Engineer: The target is a ricin B lectin domain-containing protein from Sciaridae: MGFTHGGSFVIMSAFDGVVLDVKKQRKTDGAKVISWNYNAEPHQIWMASCENGGFRLTASHITDDIKVLEQPSGAVKCIIWQFHGGDHQLWNAFPVPSNPEVFFIQNVASGMAIRNMGRGNPLECSAFNEHDPNLQWRITPAHSM

The starting minibinder is: MIRTIEEALARLSPEKREKVERALRERGIDPKSKRRATILRDADGKLLFFFQTKEGRYAYVRL

Predicted structure:
Amino acid sequence: MGFTHGGSFVIMSAFDGVVLDVKKQRKTDGAKVISWNYNAEPHQIWMASCENGGFRLTASHITDDIKVLEQPSGAVKCIIWQFHGGDHQLWNAFPVPSNPEVFFIQNVASGMAIRNMGRGNPLECSAFNEHDPNLQWRITPAHSM
Amino acid sequence: MIRTIEEALARLSPEKREKVERALRERGIDPKSKRRATILRDADGKLLFFFQTKEGRYAYVRL
């Protein structure tokens, strides 16, 4: 199913089970987003909201602001940044053809997909490869974890 | 922006559009379908036309 409007999600790698995590629970613009072991904390939970052209993915540990997953222009690494609605802050999930239970997560601006670079490392947006499990994600409602 | 097969086809050169339309016809899919589609880049720098074949399922054509 992928993202649904108003849902909160854990985004878990099909390769090794690490999840999207805001490094050190930072709340500032430019904070890196990494792969990390699931620990059920709000900085690993992403609220999806449908926007024109894709979903914004809001970091749940920040309660007095809206900071979202972003691939900055010209960058391969992902950060959180104050929401402004640009295509670099919008994402779409697509089922993998050979395994529709997992998804590629495409940045609307770049067309590139989120890649797990290993536990503790910043995520990178990279070229599509259907058979690379590091590009494959389980998008799981947070309440079902 | 959410794209349909028709909208994504409109972004392609005539040659690439014809290639994708042929693949769609082989699968019985109308090029004017409201099914979702996107364009992805592979590791070789080639573009892929990625499209919904049925609920929850996708396929692609190398451009």

Analyst: All structures and outcomes here are computed predictions, not measurements.

Engineer: The binder's L48 rests against the target's F128. Does L48P weaken predicted binding?

Analyst: Yes, it is predicted to be weaker, with no reliable placement on the target. Proline lacks a backbone NH and probably disrupts the binder's second strand.

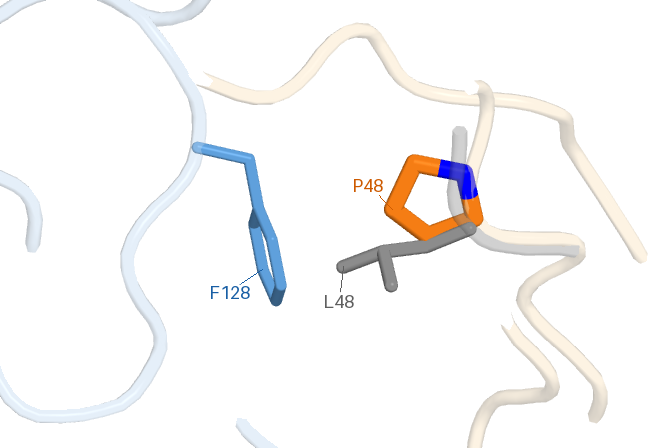
Binder mutation L48P near target F128, with the old side chain gray, the new one orange and target residues blue. These views use one predicted model apiece and draw its polar contacts as dashes; some don't hold up in repeat predictions, and the text doesn't count them.

Engineer: Does R36A/R57L improve things? The binder's loop residue R36 has no stable contact, while its R57 lies against target P100.

Analyst: No, predicted binding is worse, and the docking becomes uncertain. Both mutations remove a positive charge, and their effects can't be separated.

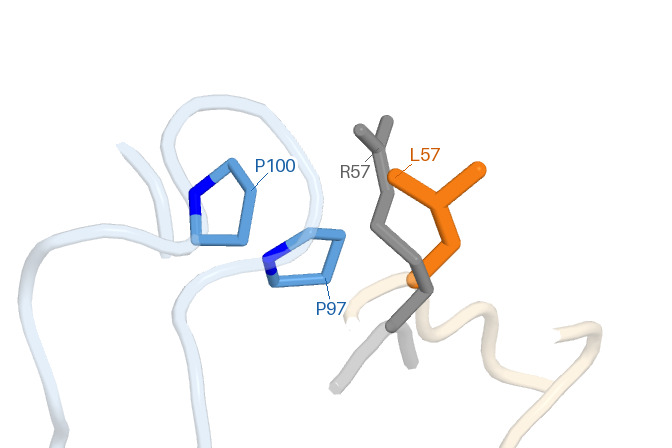
Binder R57L with target P97 and P100.

Engineer: Judge R57Y alone, at that same contact with target P100. Does binding drop?

Analyst: Yes, it drops in the prediction, and no clear binding mode emerges. Arginine's long, flexible side chain may suit this spot better than a ring. The starting design stays.

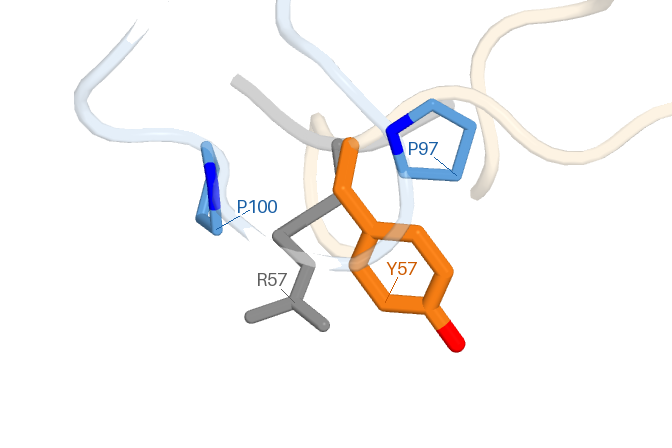
Binder R57Y, overlaid on the earlier design's pose, with target P97 and P100.

Engineer: L40, in the binder's first strand, touches target Q106 and F128. Up, down or flat after L40M?

Analyst: Up, as modelled. Methionine keeps those contacts and also reaches the target's F94 and F104, so its longer chain probably fills this aromatic patch better. This becomes the best design so far.

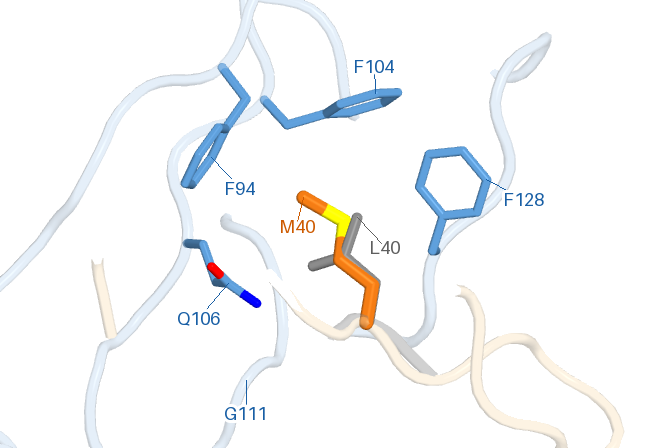
Binder L40M among target F94, F104, Q106, G111 and F128.

Engineer: Y60, in the binder's third strand, meets target P97, F128 and E130, hydrogen bonding to the last. Does Y60G make a weaker binder?

Analyst: Yes, far weaker by prediction, with no dependable pose. Glycine removes both ring and hydroxyl, and may also loosen the strand.

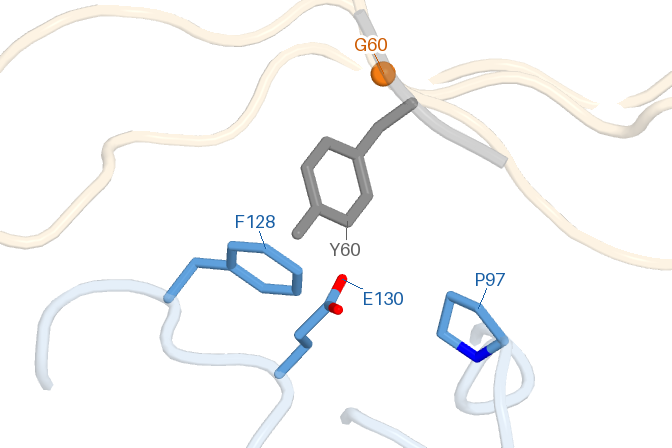
Binder Y60G with target P97, F128 and E130.

Engineer: The binder's Y58 sits against target F94 and P95. Does Y58I bind better?

Analyst: No, it is expected to bind much worse, and its placement is unresolved. Isoleucine favors strands, but likely can't replace a flat ring against phenylalanine and proline.

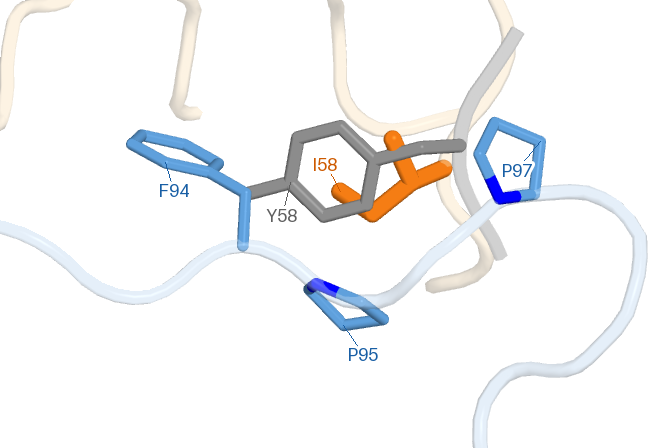
Binder Y58I with target F94, P95 and P97.

Engineer: Judge M40Q/R41Y. The binder's M40 contacts target F94, F104, Q106 and F128, and its R41 makes a backbone-to-backbone hydrogen bond with that F128. Does binding fall?

Analyst: Yes, predicted binding falls sharply, leaving no trustworthy pose. A polar amide among phenylalanines is a plausible cause, though the tyrosine could contribute.

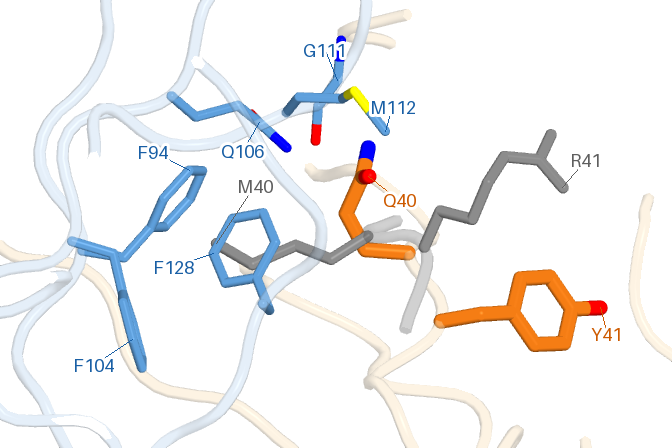
Binder M40Q/R41Y with target F94, F104, Q106, G111, M112 and F128.

Engineer: F50, in the binder's second strand, nestles against target P97, F104 and F128. Which way does F50Q go?

Analyst: Far down in the prediction, with the docking in doubt. Glutamine probably covers these nonpolar residues poorly and is costly to bury.

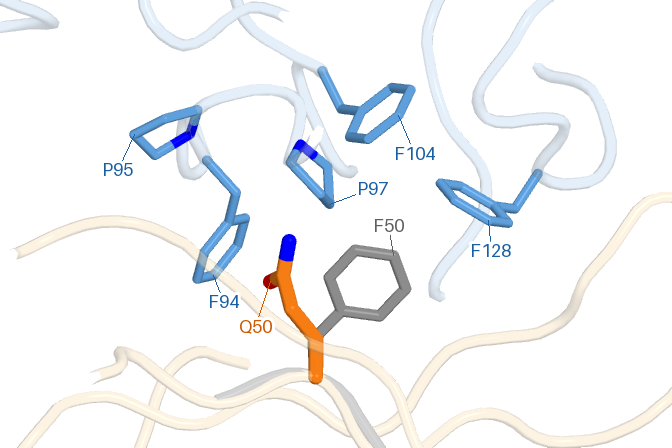
Binder F50Q, overlaid on the earlier design's pose, with target F94, P95, P97, F104 and F128.

Engineer: The binder's I2 touches target N92, and its M40 still occupies the aromatic patch. Is I2V/M40F weaker?

Analyst: No, it is predicted to be much stronger. V2 only grazes target G53 and N92. F40 contacts target F104, Q106 and F128, while the binder's F50 picks up target F94. Packing among rings could explain the gain, but neither mutation is isolated. Both carry forward.

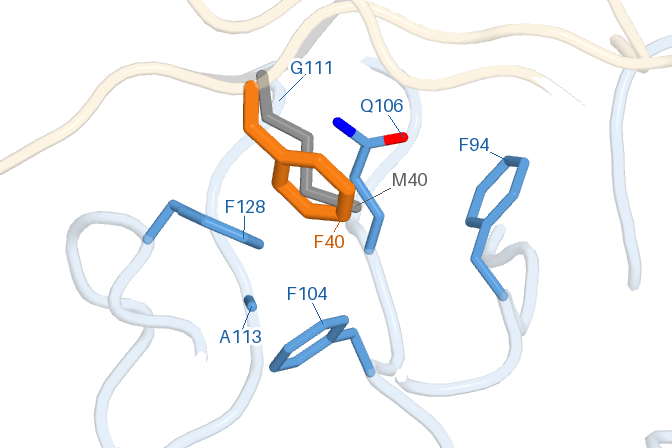
Binder M40F with target F94, F104, Q106, G111, A113 and F128.

Engineer: Does F40L/R41V help? It changes the binder ring against target F104, Q106 and F128, and the neighbor whose backbone bonds to F128.

Analyst: No, computed binding is much worse. V41 keeps the backbone bond and touches target M112, but L40 misses target F104, and the binder's R36 loses a hydrogen bond to the backbone of target A93. Poorer filling at 40 would fit the earlier gain from L40M, though valine may share responsibility.

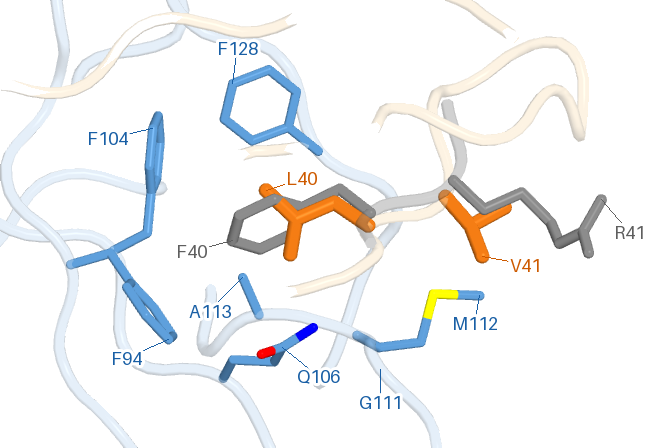
Binder F40L/R41V with target F94, F104, Q106, G111, M112, A113 and F128.

Engineer: In the best design so far, R36 has that bond to target A93 and leans on target F94. Does binding drop with R36T?

Analyst: No, predicted binding climbs. T36 makes no lasting target contact, but the binder's F40 now reaches target F94. The shorter side chain may let the rings settle together. R36T is kept.

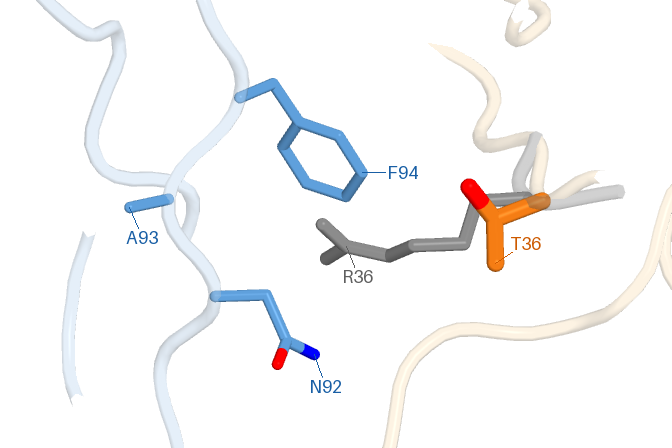
Binder R36T near target N92, A93 and F94.

Engineer: The binder's M1 shares a backbone hydrogen bond with target E51, and its Y58 lies on target F94 and P95. Up, down or flat for M1L/Y58Q?

Analyst: Steeply down, as computed, with no settled pose. Losing the ring at 58 is the likelier cause given Y58I, but M1L isn't tested alone.

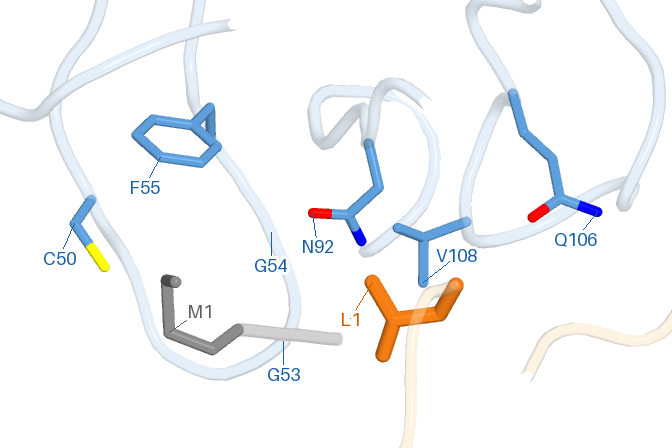
Binder M1L, overlaid on the earlier design's pose, with target C50, G53, G54, F55, N92, Q106 and V108.

Engineer: The binder's Y60 now touches target P97 and hydrogen bonds to target E130. Does Y60H weaken binding?

Analyst: Yes, greatly, according to the prediction. Histidine still bonds to E130 but loses P97, and the binder's R57 loses its hydrogen bond to that proline's backbone. The bond to E130 apparently isn't enough without the larger ring.

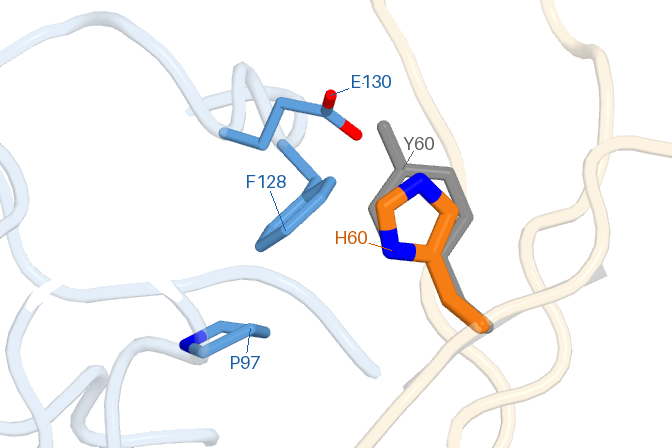
Binder Y60H with target P97, F128 and E130.

Engineer: The binder's F40 contacts target F94, F104, Q106 and F128. Is F40H an improvement?

Analyst: No, predicted binding is far worse, and the binder can't be placed with confidence. Histidine is aromatic, but probably too polar for this patch.

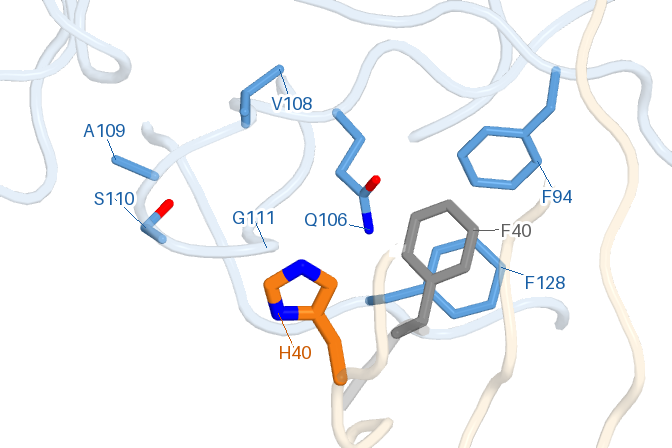
Binder F40H with target F94, Q106, V108, A109, S110, G111 and F128.

Engineer: Judge Y58L, again at the binder's contact with target F94 and P95. Does binding drop?

Analyst: Yes, modelled binding drops heavily, with no convincing pose. As with isoleucine, hydrophobicity alone seems insufficient here.

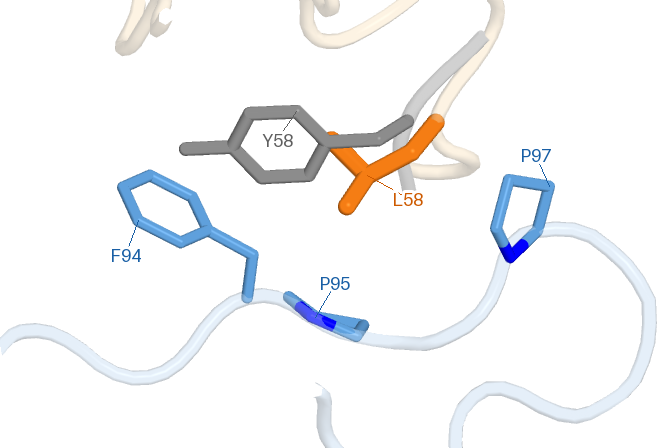
Binder Y58L, overlaid on the earlier design's pose, with target F94, P95 and P97.

Engineer: A43, in a binder loop, just brushes target A127 and F128. Up, down or flat after A43V?

Analyst: About flat in the prediction. Valine is similarly peripheral. The binder's R41 gains a backbone bond with target G111 and a contact with target M112, yet these bring no clear benefit. A43V is not kept.

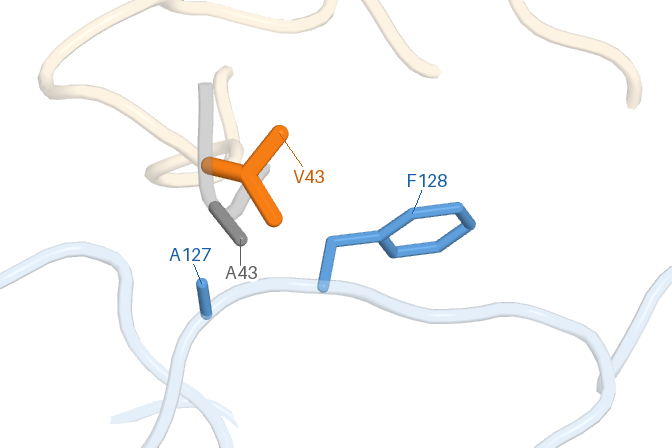
Binder A43V near target A127 and F128.

Engineer: Which design is best overall?

Analyst: The one with I2V/R36T/L40F relative to the start. It has a confidently modelled interface and far better predicted binding: MVRTIEEALARLSPEKREKVERALRERGIDPKSKRTATIFRDADGKLLFFFQTKEGRYAYVRL

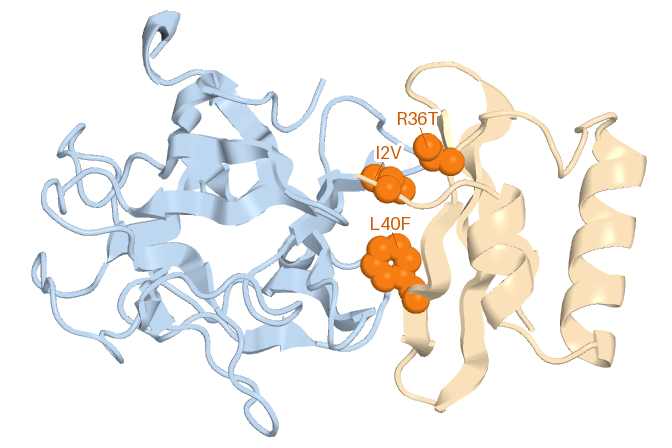
The final complex, with the target pale blue, the binder pale orange and side chains that differ from the start as orange spheres.

Engineer: What does this target want from a binder?

Analyst: The predictions favor large nonpolar and aromatic side chains on strands covering the target's F94, P95, P97, F104 and F128. On the binder, that means phenylalanine at 40 and 50, tyrosine at 58, and a tyrosine at 60 that both covers target P97 and bonds to target E130.

Around that core, the favored design keeps binder L48 against target F128 and binder R57 by target P97 and P100. The binder's T38 and the backbone of its I39 hydrogen bond to target Q106, and its R41 backbone pairs with target F128. Threonine is preferred to arginine at binder position 36, while 43 takes alanine or valine.

The predictions argue against proline at binder position 48, polar residues at 40 or 50, aliphatic replacements at 58, tyrosine at 57 and smaller residues at 60.